Side-chain chemistry for a nanobody against a Granulicatella balaenopterae DUF1033 protein

This site on the DUF1033 domain-containing protein of Granulicatella balaenopterae posed a problem of displacing water. Its helix and strands mix glutamine, asparagine and glutamate with hydrophobic side chains, and a binder has to compensate any polar group it buries.

The target sequence: MFQVKVMRGYSEPWWFFEDWQEDVINSQSYQGLATAKIAFNQLKEEYKVQFDHMKAKNNYCIAFWNDNDIEFCEECDDDVQIFTGILIVDQNNQLVIEKEVGEKSVKES

The starting nanobody: QVQLQESGGGLVQAGGSLRLSCAVSGITVSSAIMYWYRQAPGKQRELVAIIFLSGFTLYADSAKGRFTISRDNTKNTVYLQMDNLKPEDTAVYYCNATDKLRNYWGQGTQVTVSS

Here is the predicted structure of the unmutated complex.
Amino acid sequence: MFQVKVMRGYSEPWWFFEDWQEDVINSQSYQGLATAKIAFNQLKEEYKVQFDHMKAKNNYCIAFWNDNDIEFCEECDDDVQIFTGILIVDQNNQLVIEKEVGEKSVKES
Amino acid sequence: QVQLQESGGGLVQAGGSLRLSCAVSGITVSSAIMYWYRQAPGKQRELVAIIFLSGFTLYADSAKGRFTISRDNTKNTVYLQMDNLKPEDTAVYYCNATDKLRNYWGQGTQVTVSS
């Protein structure tokens, strides 16, 4: 079971601060990782068109933002950049990361 | 004010067809990712179909080959064509819109498939 999540908030999606799930605006569950990857990649391509900037931390953890998407944060007493993040997590809410040891091709043998 | 209103549900015999509509106001359907979900009594709400901004579609295994999601931008409406209906398709069907900022839900429409 895998989930593709969309986040929106004051931080990139890869920080995983204690209350990070409060920033989740959409989460979709998939039985297989292959289907989750298809949905994630489609979402990534669509967001690349909508946002000025993109930065990936891992294969399945990406931040998007627009320079003009700024919000006054009363707690910060300052304007802050708003980020939109997308990620795949497993059933334990752990980020899915493809290992360099060929994990994504192991099933072929 | 964003509003999603589902319609087209009802009672149908197994093997029959229904077409659900989700009329959207307050946002443009082409600017949001549109979803159909369903929830049967005593079960968790589950994904049925997605239509992405580009028009790319994705279906749950239970819907694949029988259901078709589509979008009419001139009517600002999303559809779910449901063919070869089975009793296990009995549920309340919900429309959802997710844009870059927010997540919106409709109130649902009941679909009942009798044997």

Numbering runs sequentially along each chain, without an antibody scheme. All structures, and all verdicts on whether binding rose, fell or held, were computed rather than measured. Each step was made on the best design so far, the baseline, and every replacement was in the binder.

The first step was F52D, in CDR2, where the phenylalanine lay against target helix residues Q42 and E46. The predicted effect on binding was a large reduction. No reliable complex emerged, plausibly because a broad ring had given way to a negative charge beside a glutamate.

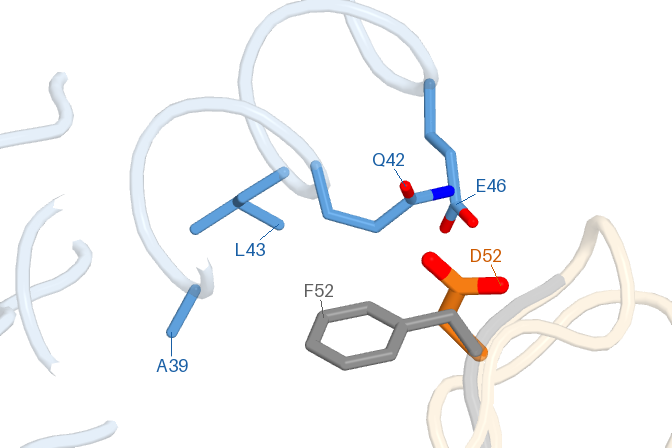
F52D overlaid on the earlier pose, with the old side chain gray, the new one orange, and target A39, Q42, L43 and E46 blue. Each close-up shows one of several predicted models, with close polar atoms joined by dashes; a bond that most other predictions lack is treated as absent in the text.

Next came T57I with T98L. T57 had no stable target contact, while T98, in CDR3, touched target N26. This variant was predicted to bind better and became the baseline. L98 reached target V6 and I25 as well as N26, although binder L58 left target T35. Added hydrophobic packing seemed the likely cause, but neither replacement was tested alone.

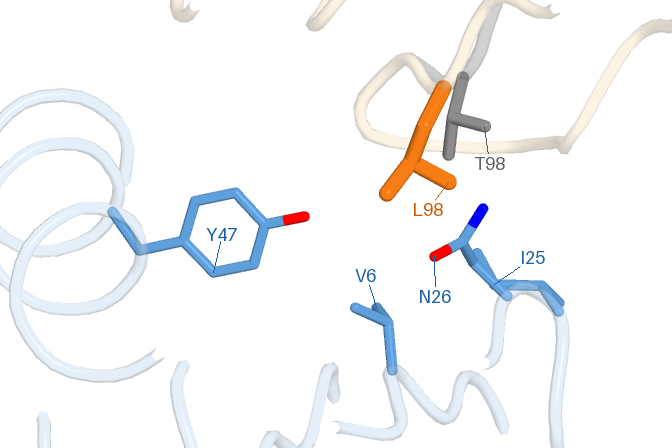
T98L with target V6, I25, N26 and Y47.

F52M put a flexible chain in place of the ring covering target Q42 and E46. The variant was expected to fall far short of the baseline. It could not be placed with confidence, suggesting that hydrophobicity alone was insufficient here.

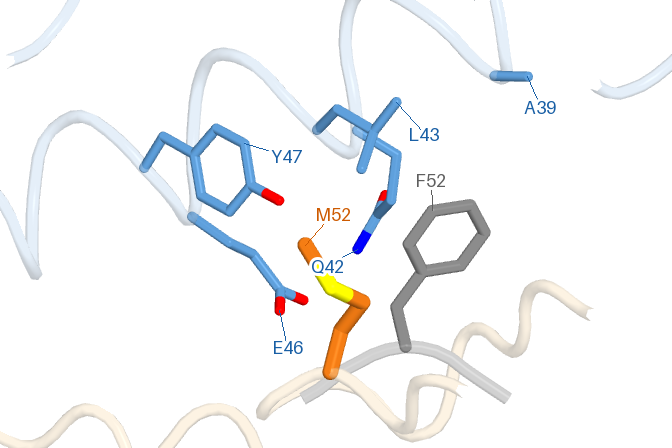
F52M with target A39, Q42, L43, E46 and Y47.

S54T and K100I came together. S54 hydrogen-bonded to target Q42 and E46, and K100 rested on target Q50 and F51. The model left affinity about where it was, and the pair was not kept. Both new residues preserved those contacts, with T54 also leaning on E46, probably because threonine retains a hydroxyl and isoleucine can mimic lysine's hydrocarbon stem.

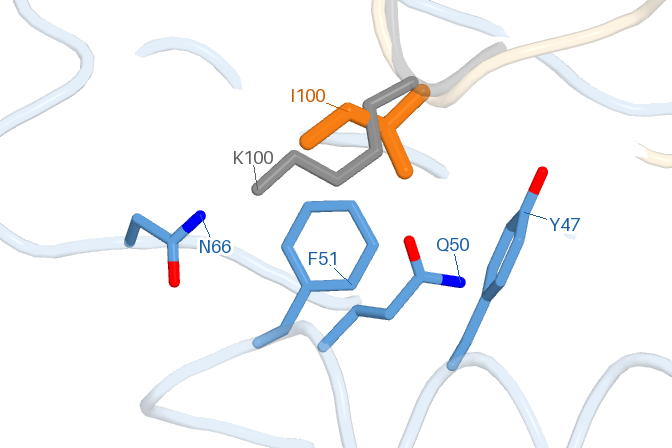
K100I with target Y47, Q50, F51 and N66.

L53N changed a CDR2 leucine that touched target E46 and Q50 and made a backbone hydrogen bond with E46. By prediction, it rendered the binder less potent. N53 still bonded to E46 but left Q50, while binder S54 lost its backbone bond with E46 and binder L98 lost target I25. Leucine may have helped seat the loop.

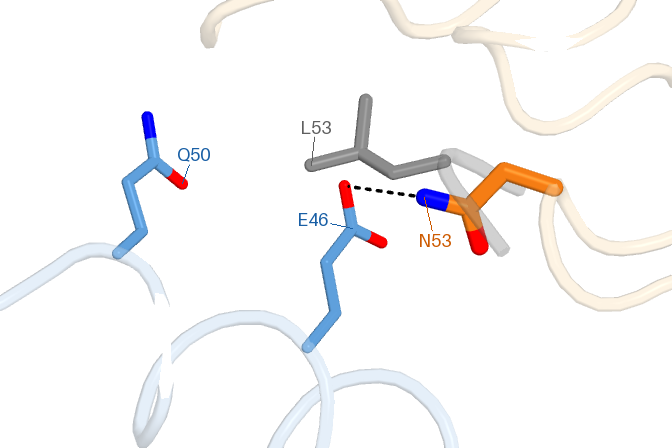
L53N with target E46 and Q50.

L101I altered a CDR3 residue that only grazed target R8 and I25. Its computed binding was probably indistinguishable from the baseline, which stood. I101 settled against R8 while binder N103 stopped packing against I25, perhaps an even trade.

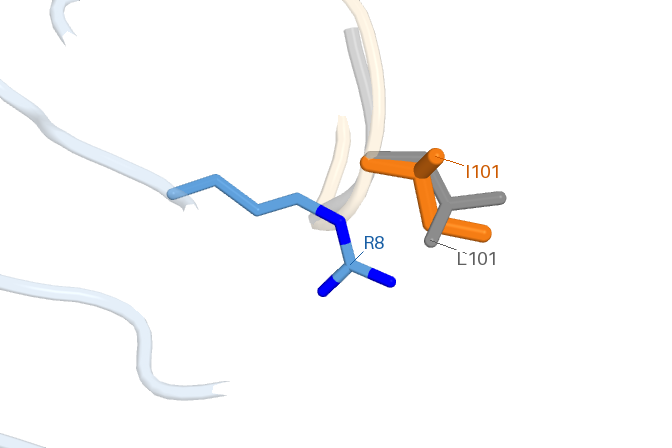
L101I with target R8.

L58Q introduced an amide where a CDR2 leucine met target A39. The effect on modelled binding was a steep drop. No convincing arrangement was found, possibly because alanine's methyl offers a buried amide nothing to bond with.

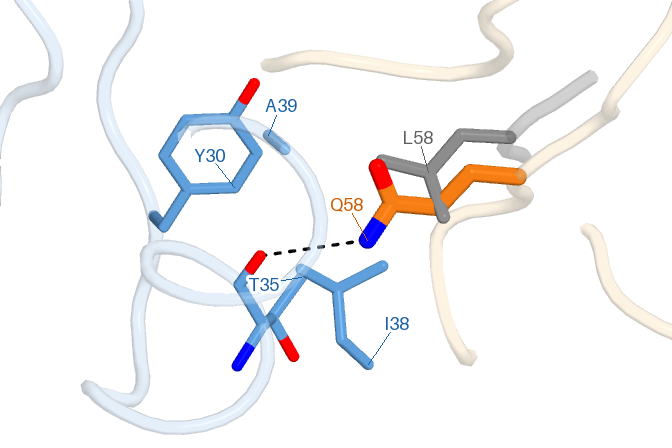
L58Q with target Y30, T35, I38 and A39.

Y35H and L58W replaced the CDR1 tyrosine on target Q28 and the leucine on target A39. For this variant, the interface was predicted to bind far worse. Its position was uncertain. Tryptophan's bulk or histidine's polarity could have been responsible.

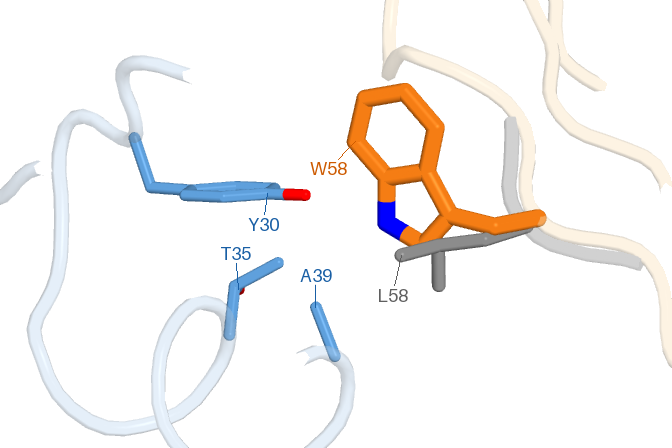
L58W overlaid on the earlier pose, with target Y30, T35 and A39.

Y35K with L53F changed the residues lying on target Q28 and on target E46 and Q50, respectively. Given both, the variant was expected to trail the baseline badly. Without a dependable complex, the cost of a new charge could not be separated from that of a bulkier side chain.

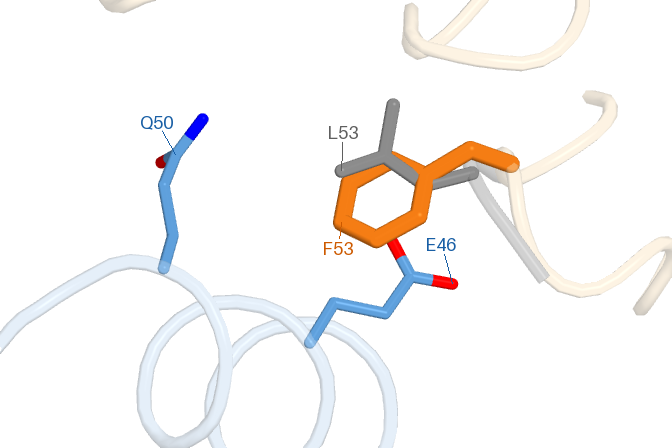
L53F with target E46 and Q50.

S54L exchanged the serine that hydrogen-bonded to target Q42 and E46. The model suggested much lower affinity. L54 packed against E46 and kept the backbone bond, but the side-chain bonds vanished. Binder I50 and N96 picked up target Y30 and Q28, while binder L98 and N103 lost target I25, as though trading the hydroxyl for bulk had shifted the nanobody.

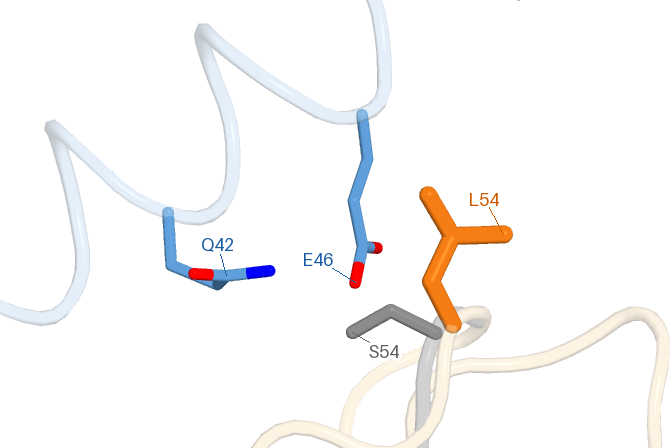
S54L with target Q42 and E46.

F52N and L53Y replaced neighbors that together covered target Q42, E46 and Q50. The pair appeared, computationally, to make the binder far less potent. No trustworthy pose resulted, so a ring at position 53 apparently could not stand in for one at 52.

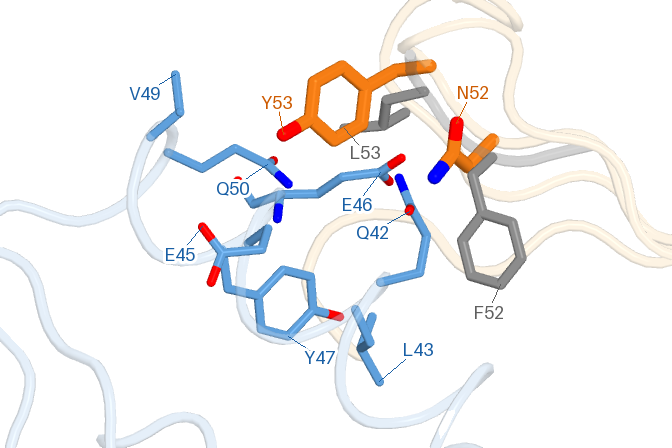
F52N and L53Y overlaid on the earlier pose, with target residues including Q42, E46 and Q50.

F52V with L101S shortened both the residue on target Q42 and E46 and the one brushing target R8 and I25. The prediction flagged this as probably much looser. The binding mode was unresolved, and earlier steps made the missing ring the stronger suspect, though L101S may have contributed.

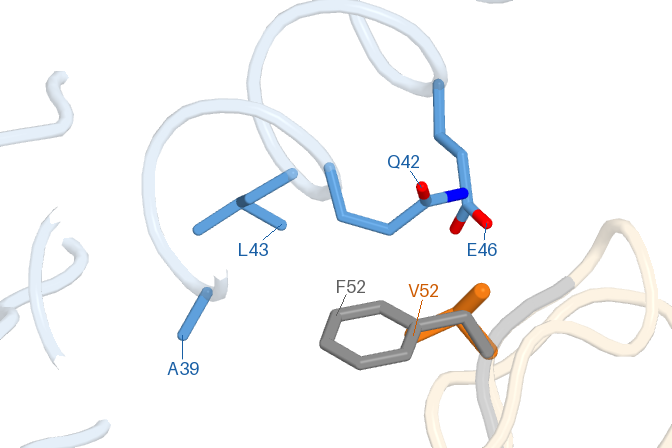
F52V overlaid on the earlier pose, with target A39, Q42, L43 and E46.

Y35F removed the hydroxyl from the ring against target Q28. The predicted effect was a large improvement, and this became the baseline. F35 stayed on Q28, binder K100 gained a hydrogen bond to the backbone of target Q50, and binder Y37 lost its bond and packing with Q28. These contacts did not readily explain so large a gain. Perhaps the hydroxyl had been costly to bury.

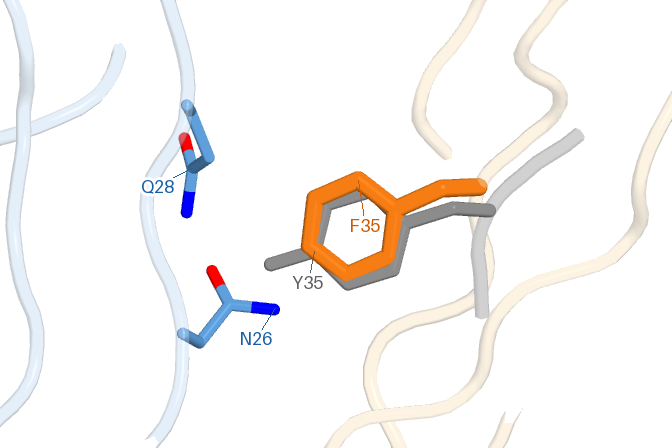
Y35F with target N26 and Q28.

S54N swapped the hydroxyl bridging target Q42 and E46 for an amide. This variant was modelled as binding worse. N54 held Q42 but lost its bonds with E46, which binder I33 now touched. The longer group probably fitted the spacing less well.

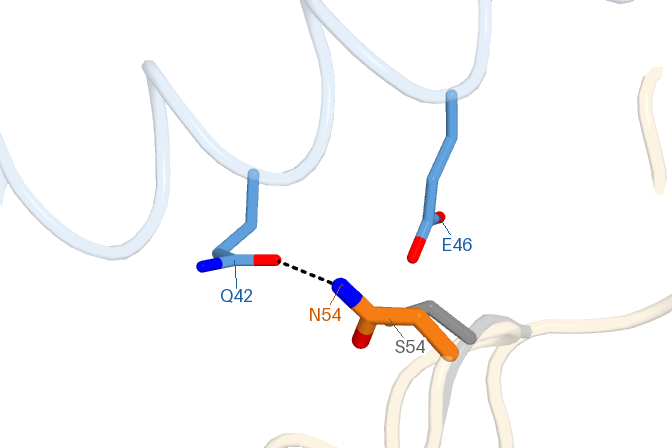
S54N with target Q42 and E46.

I50F enlarged a CDR2 residue that scarcely reached target Q28 and Y30. It was expected to fall well below the baseline in binding. No clear docking emerged, hinting at too little room for a ring.

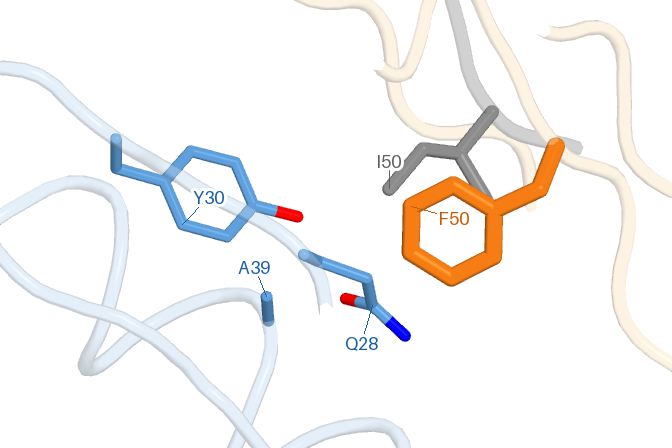
I50F with target Q28, Y30 and A39.

F35I and L53T put beta-branched residues at the contacts with target Q28 and E46. The model put affinity far lower than before. I35 only skimmed target N26 and Q28. T53 added a hydrogen bond to E46, but binder S54 lost its own bonds there and binder L98 left target I25. New packing by binder I33, L47 and L58 apparently could not compensate, and either replacement may have been at fault.

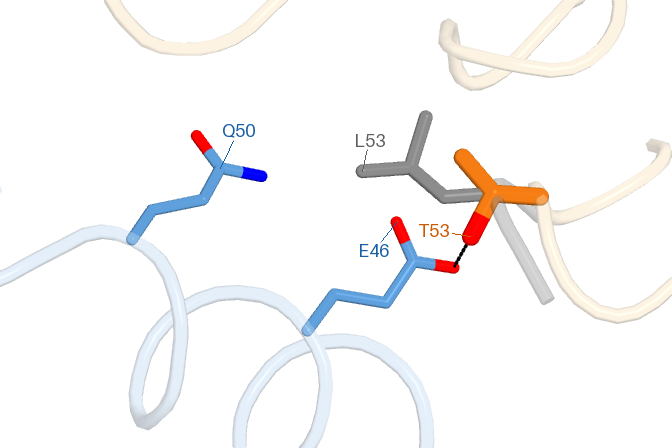
L53T with target E46 and Q50.

L98M and N103Q lengthened two CDR3 residues lying on target I25 and N26, where N103 also made hydrogen bonds. They were predicted to render the binder much less potent. M98 touched target V6 and N26 but not I25, Q103 kept the bonds but lost packing on N26, and binder L58 left target I38. Such modest changes only partly explained the drop.

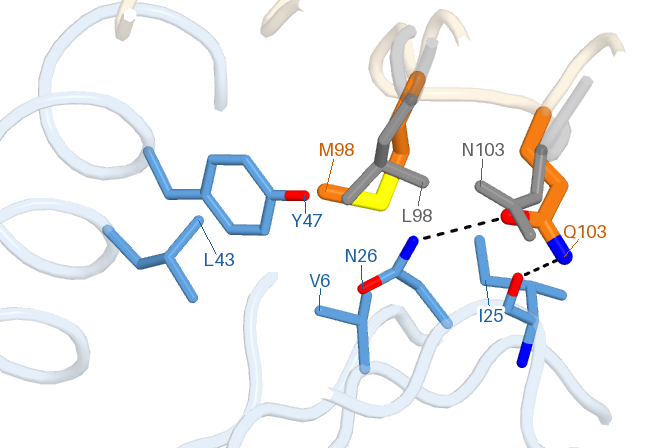
L98M and N103Q with target V6, I25, N26, L43 and Y47.

F52L substituted a branched hydrocarbon for the ring, which now spanned target A39, Q42 and E46. The calculation flagged it as probably far looser. It found no secure placement, again suggesting a need for the flat aromatic face.

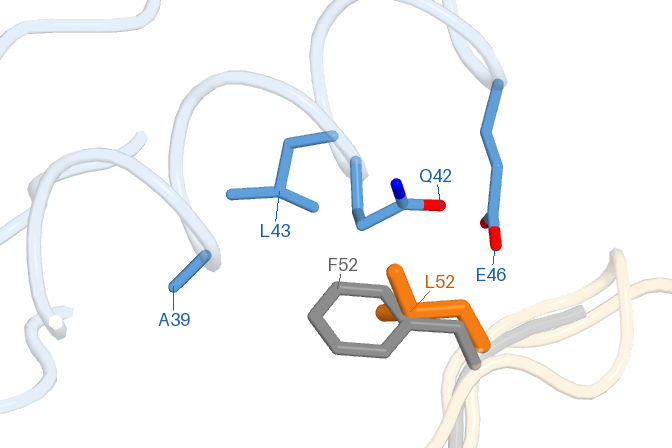
F52L with target A39, Q42, L43 and E46.

F35S and F52Q put polar groups in place of the rings on target Q28 and on target A39, Q42 and E46. The predicted effect was a severe reduction in binding. No credible complex remained, presumably because packing was lost on both strand and helix.

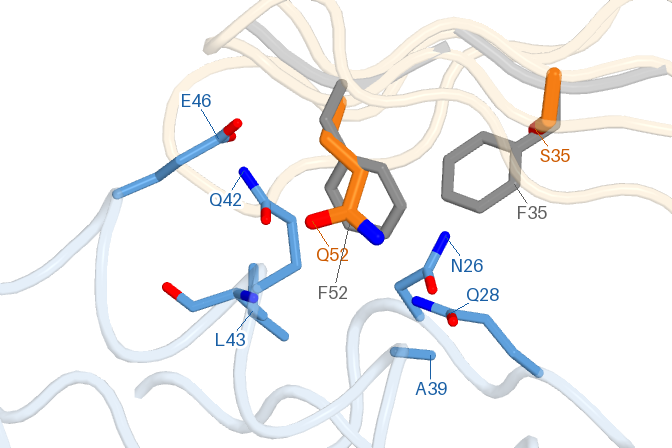
F35S and F52Q overlaid on the earlier pose, with target N26, Q28, A39, Q42, L43 and E46.

The best design carried Y35F, T57I and T98L, had a confidently modelled interface, and was predicted to bind far better than the start.

Its sequence: QVQLQESGGGLVQAGGSLRLSCAVSGITVSSAIMFWYRQAPGKQRELVAIIFLSGFILYADSAKGRFTISRDNTKNTVYLQMDNLKPEDTAVYYCNALDKLRNYWGQGTQVTVSS

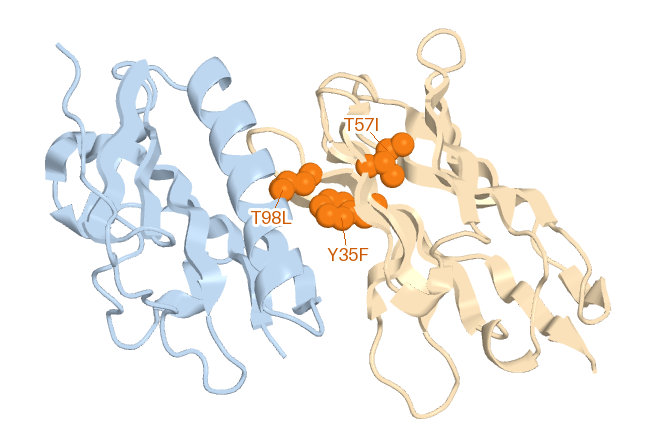
The whole final complex, target pale blue and binder pale orange, with Y35F, T57I and T98L as orange spheres.

Against the target helix, the predictions favored phenylalanine at binder position 52, over target A39, Q42 and E46, and a small hydroxyl residue at 54, bonding to Q42 and E46. Leucines suited binder 53, on target E46, and 58, on target I38 and A39. Binder F56 also covered this helix but was never varied.

Against the strands, they favored phenylalanine over tyrosine at binder 35, on target Q28. Binder L98 and N103 held target I25 and N26, though the evidence for both came from paired replacements. Binder positions 100 and 101 tolerated isoleucine without predicted benefit.

The changes to avoid, on these predictions, were losing the binder's ring at 52, putting an amide at 53 or 58, dropping the hydroxyl at 54, and enlarging 50 to phenylalanine.